A valine at the start of a helix, with arginines scattered around it, offered a greasy foothold on an otherwise strongly positive surface. That surface belonged to our target, a PadR family transcriptional regulator from a Phycisphaerae bacterium.

The target sequence: MSNRKRQLSRCICTGTSLDRMLRPAILTVLRDCRRGLHGYGIEQRLEEFQFCRRSSPDFTGLYRLLKKMEAEGLLRSAKNPSDTGPAKRIYSMTVRGKQCLTRWRISLLNYRDMLDDLLDRMKSNEFEEGQ

The starting design, a 69-residue minibinder: SLFSEFESKMNGIYDFLLEAEDDFLDSGPDDEDEDAFFDALDPAFEIIDNIYDAFLAFLKKNGLPITLQ

Predicted starting complex, target first:
């Protein structure tokens, strides 16, 4: 699928992609549910995050992201570890995923400080510097 | 910086855990072995989080910045 049309949602005025928030959020959910969760359980927990507030669930998009994160080595998955009735794919965080979560936390804290500085400079006081 | 020395030591802990995970996966585990491995990881991850929480709280209480490379 062409990225041209999807890149329009990343216009310069919007700043960062939603994906920058979803990966650390998914890892945070799985840190708290260390035995792992199936995709629906992850989606339910993600709705607790403020930036994830939506009118309807996007399970298809979440599933694709989970598979991508697994391919990146951040997650592991297994089909239902026993012969339960529904076949469910259970996702859990790897050690590499935990390391990346830790680094993302620090990166986001620094990004928050950079945003605070930028927003402070955007206040009306910044327009008085030329005087 | 104080934070960069802290992270260097924490990266050493992660290096150990990554090696442990690699060795475990190379052993060809079954589902029961995988459940046991994840259970054994829980206290290590909790300790790491607690250490990070404590160090960040210390920096904040003392007015020290978080610095990334």
């Amino acid at each position: 699928m062409s990225n041209r049309k999807r890149q329009l949602s990343r216009c310069i005025c919007t700043g960062t992609s939603l994906d920058r928030m979803l990966r650390p959020a998914i890892l945070t959910v799985l840190r708290d549910c260390r035995r792992g969760l199936h995709g629906y359980g992850i989606e339910q927990r993600l709705e607790e995050f403020q930036f994830c507030r939506r009118s309807s669930p996007d399970f298809t998009g979440l599933y694709r992201l989970l598979k991508k994160m697994e391919a990146e080595g951040l997650l592991r998955s297994a089909k239902n570890p026993s012969d339960t009735g529904p076949a469910k794919r259970i996702y859990s965080m790897t050690v590499r995923g935990k390391q990346c979560l830790t680094r993302w936390r620090i990166s986001l804290l620094n990004y928050r400080d950079m945003l605070d500085d930028l927003l402070d400079r955007m206040k009306s006081n910044e327009f008085e510097e030329g005087q | 910086s104080l934070f960069s020395e802290f992270e260097s030591k924490m990266n050493g802990i992660y290096d150990f855990l990554l090696e442990a995970e690699d060795d475990f996966l190379d052993s060809g585990p079954d589902d029961e072995d995988e459940d046991a491995f994840f259970d054994a990881l829980d206290p290590a991850f909790e300790i790491i989080d607690n250490i990070y929480d404590a160090f960040l709280a210390f920096l904040k209480k003392n007015g020290l910045p978080i610095t990334l490379q």

Every structure and every verdict on binding here came from computation, and none from measurement.

The binder's first helix laid Leu17, Leu18 and Glu21 against that valine, the target's Val95. Its second helix added Phe45 and turned acidic side chains toward the target's Arg34, Arg35, Lys98 and Arg105. Each step made one or two swaps in the best design so far.

We began with proline in place of Glu21 and lysine in place of Asp42, one in each helix. The predicted binding outlook was strongly negative, with no reliable pose. Glu21 had rested on the target's Thr94 and Val95 and hydrogen-bonded to the Val95 backbone, while Asp42 had paired with the target's Arg34. Proline disrupts helices and lysine repels arginine, so either could have been responsible.

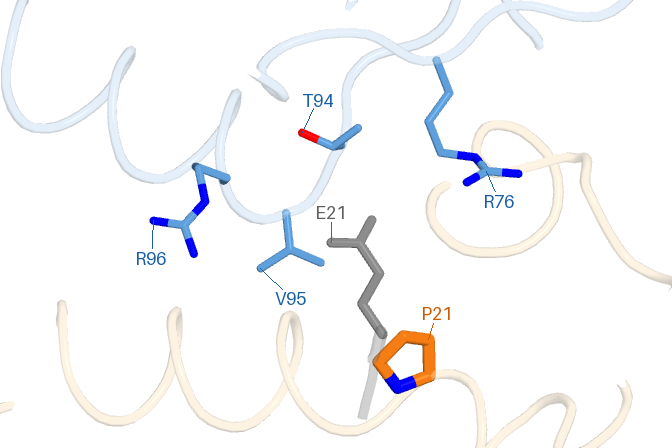
Proline in place of Glu21, overlaid on the earlier pose near the target's Thr94 and Val95, with the old side chain gray, the new one orange and target residues blue. These views use one predicted model apiece and draw its polar contacts as dashes; only those that persist from model to model count as bonds in the text.

Next came histidine in place of Leu18 and glutamine in place of Glu21, both in the first helix. With these in place, predicted binding was far weaker, and no convincing complex formed. Leu18 had packed against the target's Val95 and Arg96. The pair made that patch more polar and removed a negative charge, and we could not separate the two effects.

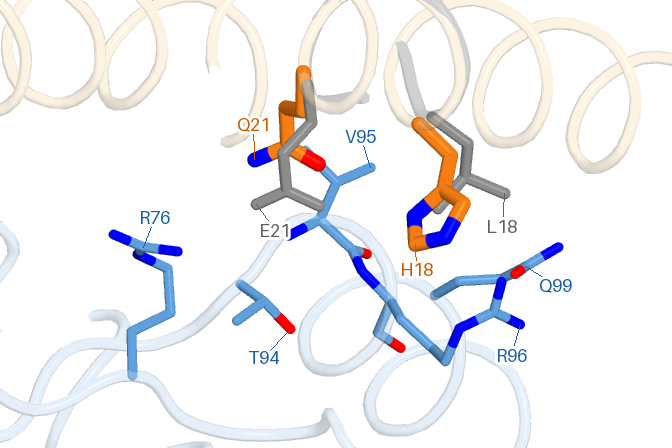
Histidine in place of Leu18 and glutamine in place of Glu21, overlaid on the earlier pose near the target's Val95 and Arg96.

The variant with glutamate in place of Asp35, in the second helix, was expected to bind on par with the starting design. Aspartate had made no lasting contact, whereas the longer glutamate formed a salt bridge with the target's Arg35. The binder's Leu17 lost touch with Val95, though, and the swap was not kept.

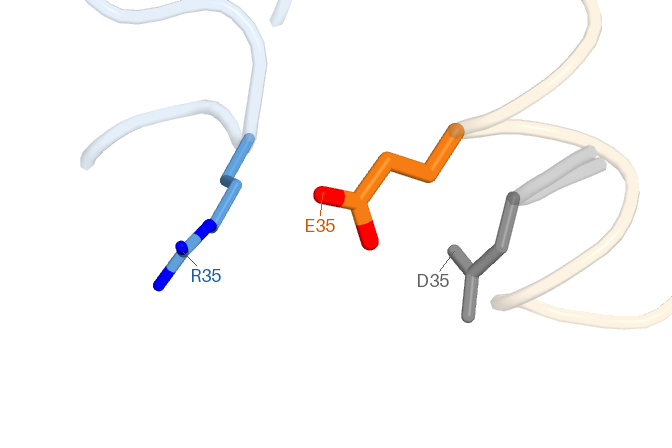
Glutamate in place of Asp35, beside the target's Arg35.

Then we tried phenylalanine in place of Tyr14, in the first helix, and leucine in place of Phe38, in the second. Relative to the starting design, this pair was predicted to bind better. Phe14 gave up tyrosine's hydrogen bond to the target's Thr102 but still packed against Lys98 and Gln99. Position 38 moved from the target's Arg76 to Arg35, and the binder's Phe45 and Leu56 picked up the target's Arg34 and Leu109, respectively. The helices may have settled more snugly, though neither swap could be credited alone. Both were carried forward.

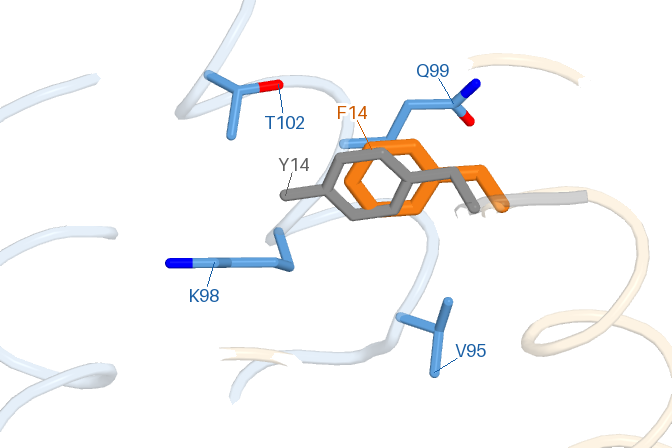
Phenylalanine in place of Tyr14, among the target's Val95, Lys98, Gln99 and Thr102.

Under asparagine in place of Glu21, computed affinity fell steeply, and the pose became uncertain. In the best design so far, this glutamate had made a salt bridge with the target's Arg76 as well as its bond to the Val95 backbone. The start of a helix exposes backbone NH groups that welcome a carboxylate, and the shorter, neutral asparagine probably served them poorly.

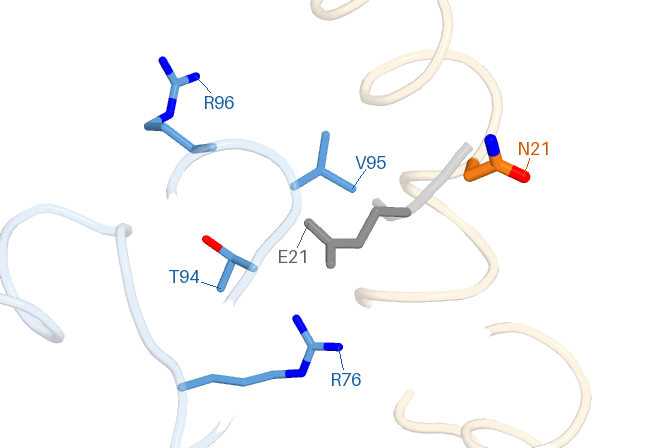
Asparagine in place of Glu21, overlaid on the earlier pose near the target's Arg76, Thr94 and Val95.

For tryptophan in place of Phe45, in the second helix, the predicted outlook was neutral. Phenylalanine had touched the target's Arg34, Met93, Val95 and Lys98, and tryptophan kept only Val95 and Lys98, while contacts elsewhere came and went. The larger ring apparently fitted without adding anything, so Phe45 stayed.

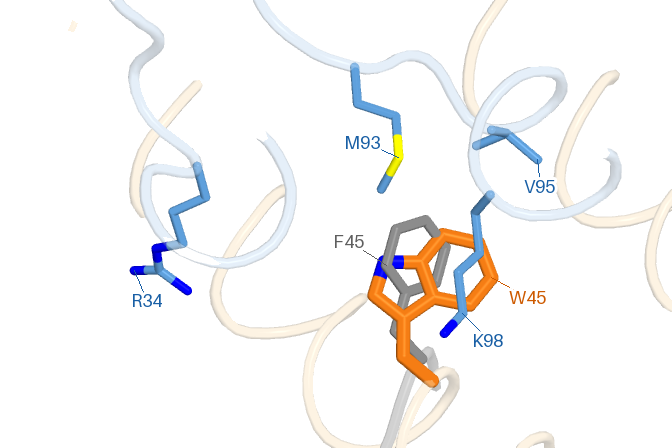
Tryptophan in place of Phe45, with the target's Arg34, Met93, Val95 and Lys98.

With glutamate in place of Asp35, now on the updated design, modelled binding was about the same. Here aspartate already paired with the target's Arg35, and glutamate reached Arg34 too. Exposed salt bridges compete with water, which may explain why the extra reach earned nothing. We kept aspartate.

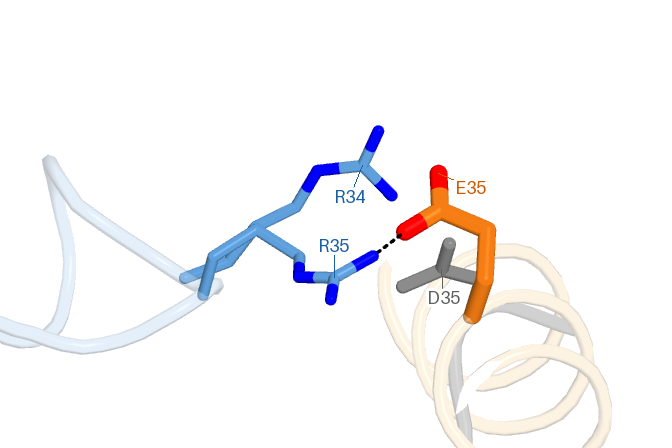
Glutamate in place of Asp35, with the target's Arg34 and Arg35.

The following variant had glutamate in place of Asn11, in the first helix, and histidine in place of Glu34, in the second. It was expected to bind far more weakly than the best design so far, and it found no dependable pose. Asn11 had hydrogen-bonded to the target's Arg103, while Glu34 had only grazed Arg76. Those modest contacts did not explain so large a drop.

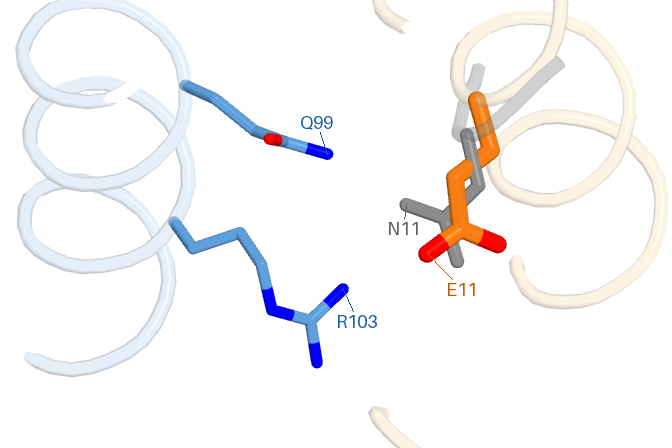
Glutamate in place of Asn11, near the target's Gln99 and Arg103.

We turned to valine in place of Leu17, in the first helix, and glutamate in place of Ile66, in the binder's tail loop. Relative to the best design so far, these were predicted to bind much worse, leaving the complex unresolved. Leu17 had packed against the target's Val95, and Ile66 against Leu109. Shortening one hydrophobic side chain and charging the other could each have loosened the fit.

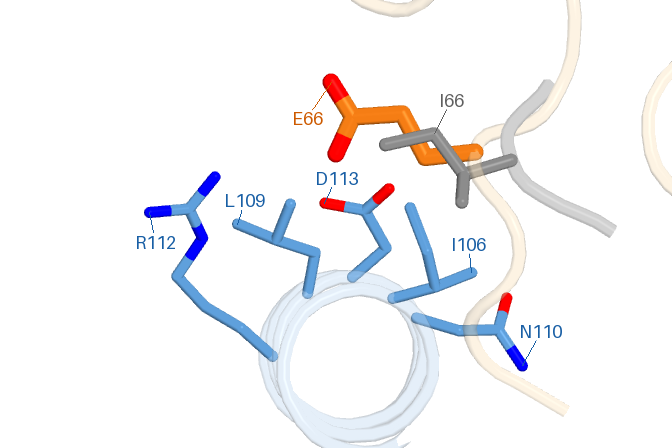
Glutamate in place of Ile66, overlaid on the earlier pose near the target's Ile106, Leu109 and Asp113.

Under tryptophan in place of Asp42, in the second helix, predicted affinity went up. Aspartate had offered a salt bridge to the target's Arg34. Tryptophan lay against Arg31, Arg34 and Met93 and hydrogen-bonded to the Arg31 backbone, while the binder's Asp39 took over the pairing with Arg34. Arginine has a hydrocarbon stem and a flat head, both good partners for an aromatic ring, and that likely outweighed some packing lost elsewhere. This became the best design so far.

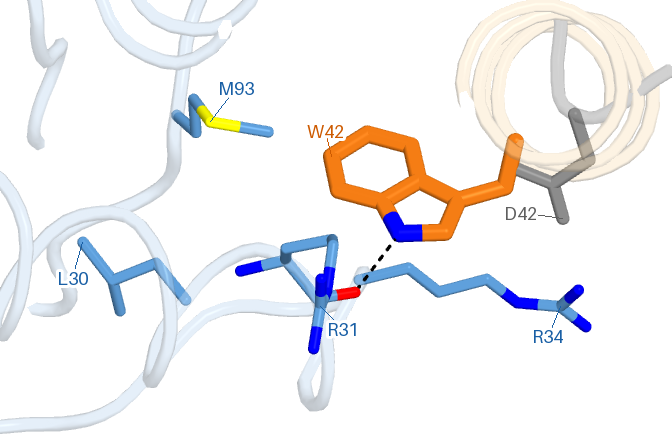
Tryptophan in place of Asp42, among the target's Leu30, Arg31, Arg34 and Met93.

For isoleucine in place of Glu21, the computed outlook was strongly negative, with no trustworthy pose. Isoleucine could in principle pack against the target's Thr94 and Val95, but its side chain cannot hydrogen-bond to the backbone there. Together with the asparagine result, this suggested a need for glutamate's reach and polar, charged tip.

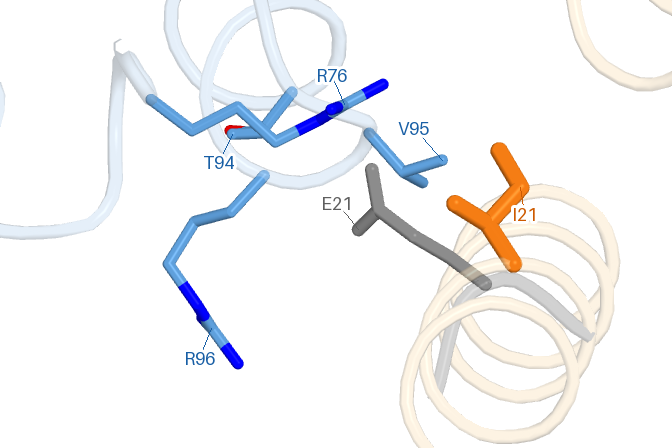
Isoleucine in place of Glu21, overlaid on the earlier pose near the target's Thr94 and Val95.

With glutamate in place of Asp35 and alanine in place of Tyr52, both in the second helix, predicted binding was little changed. Glutamate again bridged the target's Arg34 and Arg35. Tyrosine had covered the target's Thr102 and Ile106, whereas alanine merely brushed Arg105. Since the glutamate had been neutral alone, the tyrosine probably contributed less than its size suggested. Neither swap was kept.

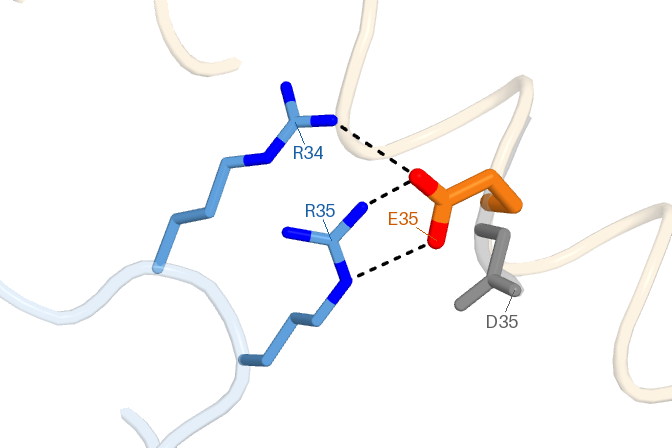
Glutamate in place of Asp35, near the target's Arg34 and Arg35.

Another variant carried aspartate in place of Glu34 and glutamine in place of Ile66. It was expected to bind far more weakly than the best design so far, and its placement was unreliable. Glu34 had held no lasting contact, and Ile66 had only skimmed the target's Ile106, Leu109 and Asn110. The contacts offered no explanation, although an effect on the binder's own fold was possible.

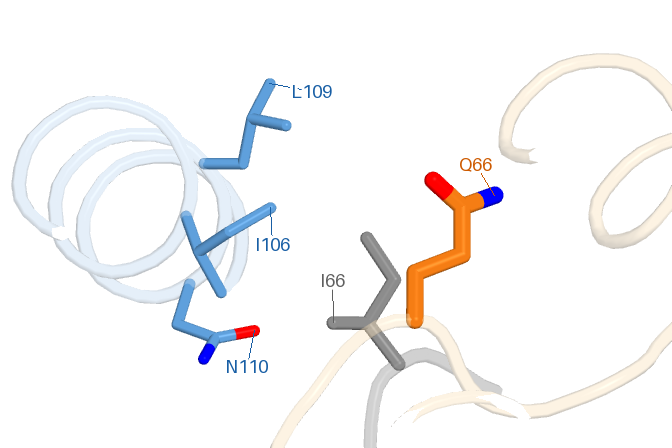
Glutamine in place of Ile66, overlaid on the earlier pose near the target's Ile106, Leu109 and Asn110.

Then came alanine in place of Phe3, in the first helix, and serine in place of Asp53, in the second. Relative to the best design so far, these were predicted to bind about equally. Position 3 let go of the target's Ile106, and a hydrogen bond replaced the salt bridge from position 53 to the target's Arg105. This end of the interface seemed forgiving, but we left the design as it was.

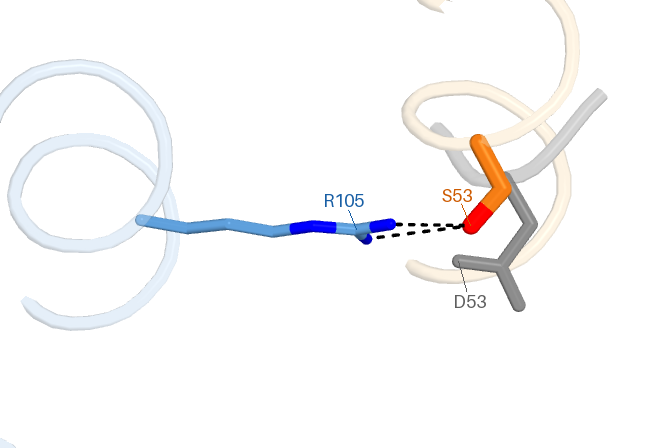
Serine in place of Asp53, beside the target's Arg105.

Under leucine in place of Phe3 and valine in place of Glu34, computed affinity dropped sharply, and no clear pose emerged. Losing Phe3's contact with the target's Ile106 had just been tolerated, so suspicion fell on the binder's position 34, where valine would be a poor helix former. Yet Glu34 had no regular partner on the target and was never changed alone, so the cause remained open.

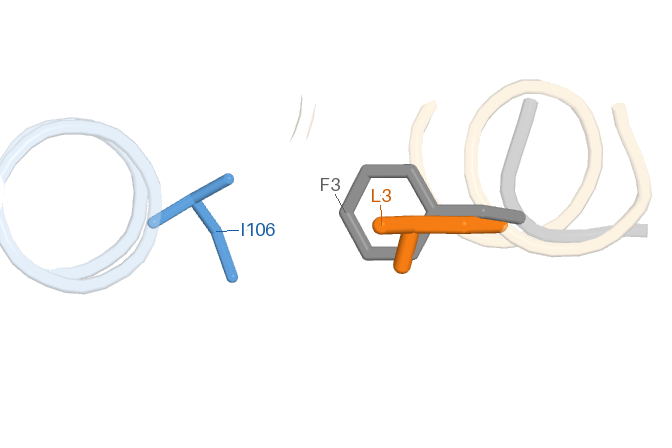
Leucine in place of Phe3, overlaid on the earlier pose near the target's Ile106.

For isoleucine in place of Phe16, in the first helix, and aspartate in place of Trp42, the predicted outlook was negative. Position 16 made no lasting contact with the target either way. Aspartate recovered its salt bridge to the target's Arg34 but lost tryptophan's hold on Arg31 and Met93. That fitted the earlier gain from tryptophan alone, though the isoleucine may also have mattered.

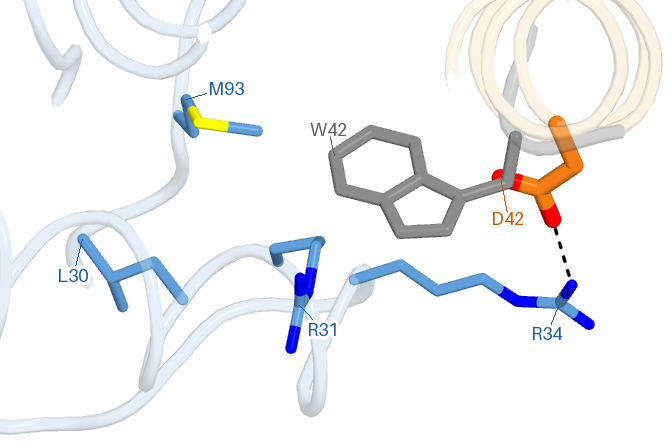
Aspartate in place of Trp42, with the target's Arg31, Arg34 and Met93.

With asparagine in place of Leu68, in the tail loop, modelled binding held steady. Leucine had touched the target's Ile106, and asparagine found no lasting partner. A contact so near the chain's end was presumably worth little, and leucine stayed.

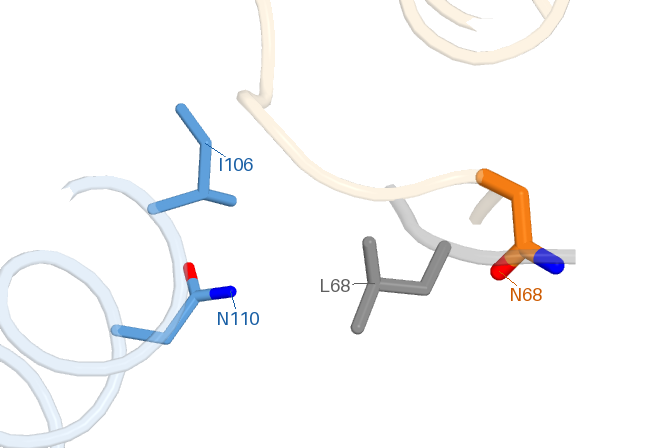
Asparagine in place of Leu68, near the target's Ile106 and Asn110.

The variant with valine in place of Glu21 and leucine in place of Asp53 was expected to bind far more weakly, and it lacked a credible pose. These side chains could supply neither the bond to the target's Val95 backbone nor the salt bridge to its Arg105. Given the single swaps at position 21, losing that glutamate was the likelier cause.

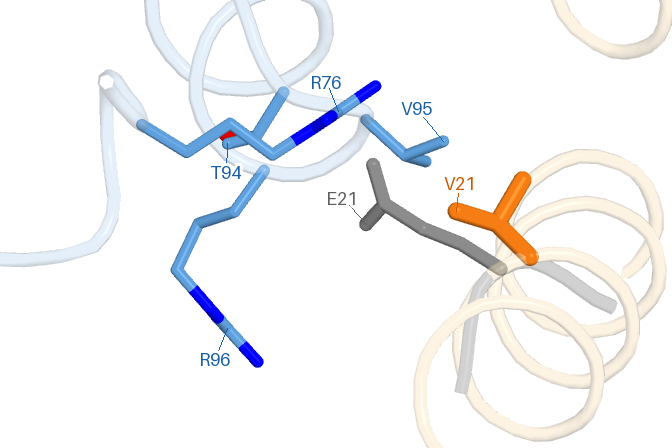
Valine in place of Glu21, overlaid on the earlier pose near the target's Thr94 and Val95.

We also tried glutamine in place of Glu21 and lysine in place of Trp42. Relative to the best design so far, the pair was predicted to bind much worse, again without a settled pose. Glutamine took the charge away from beside the target's Val95, and lysine put a positive charge where the ring had lain against the target's Arg31 and Arg34. Either change might have sufficed.

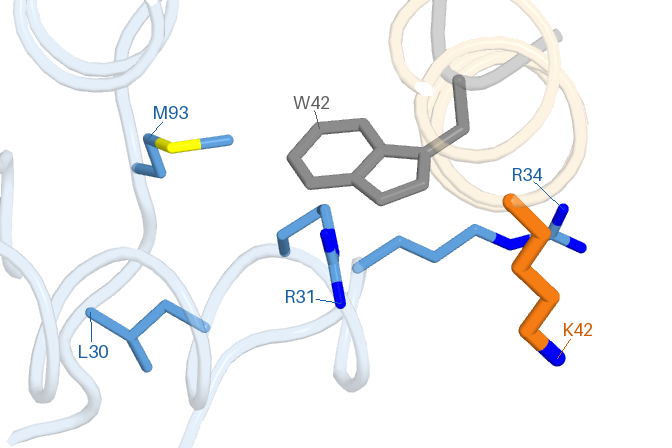
Lysine in place of Trp42, overlaid on the earlier pose near the target's Arg31, Arg34 and Met93.

The best design overall therefore had phenylalanine in place of Tyr14, leucine in place of Phe38 and tryptophan in place of Asp42. It was predicted to bind far better than the starting design, with a confidently modelled interface.

Its sequence: SLFSEFESKMNGIFDFLLEAEDDFLDSGPDDEDEDAFLDALWPAFEIIDNIYDAFLAFLKKNGLPITLQ

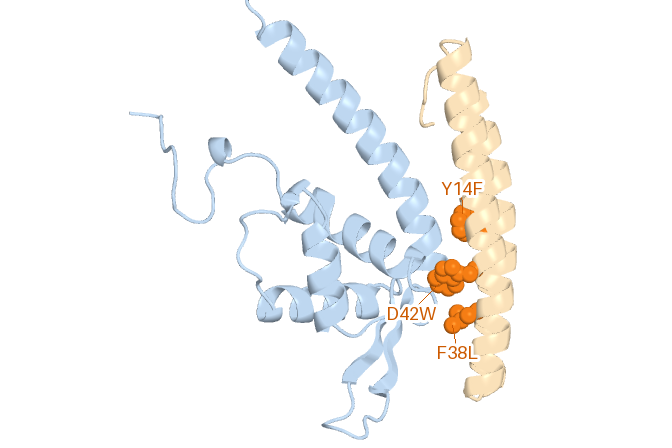
The whole final complex, with the target pale blue, the binder pale orange and the side chains that differ from the start as orange spheres.

So what did this target want from a binder? Above all, the predictions favored glutamate at position 21, bonded to the backbone of the target's Val95. Around that valine, the best model placed the binder's hydrophobic Leu17, Leu18, Leu41 and Phe45. The predictions preferred tryptophan to aspartate at position 42, against the target's Arg31, Arg34 and Met93, and favored Phe14 and Leu38 as a pair. The binder's acidic Asp35, Asp39, Asp49 and Asp53 matched the positive surface, although additional salt bridges brought no predicted gain, and the binder's contacts with the target's Ile106 could be trimmed one at a time.

The clearest thing to avoid was replacing Glu21. Lysine at position 42 and changes to the binder's Glu34 or Ile66 also called for caution, but they appeared only in double swaps, so their individual cost in predicted binding remained unknown.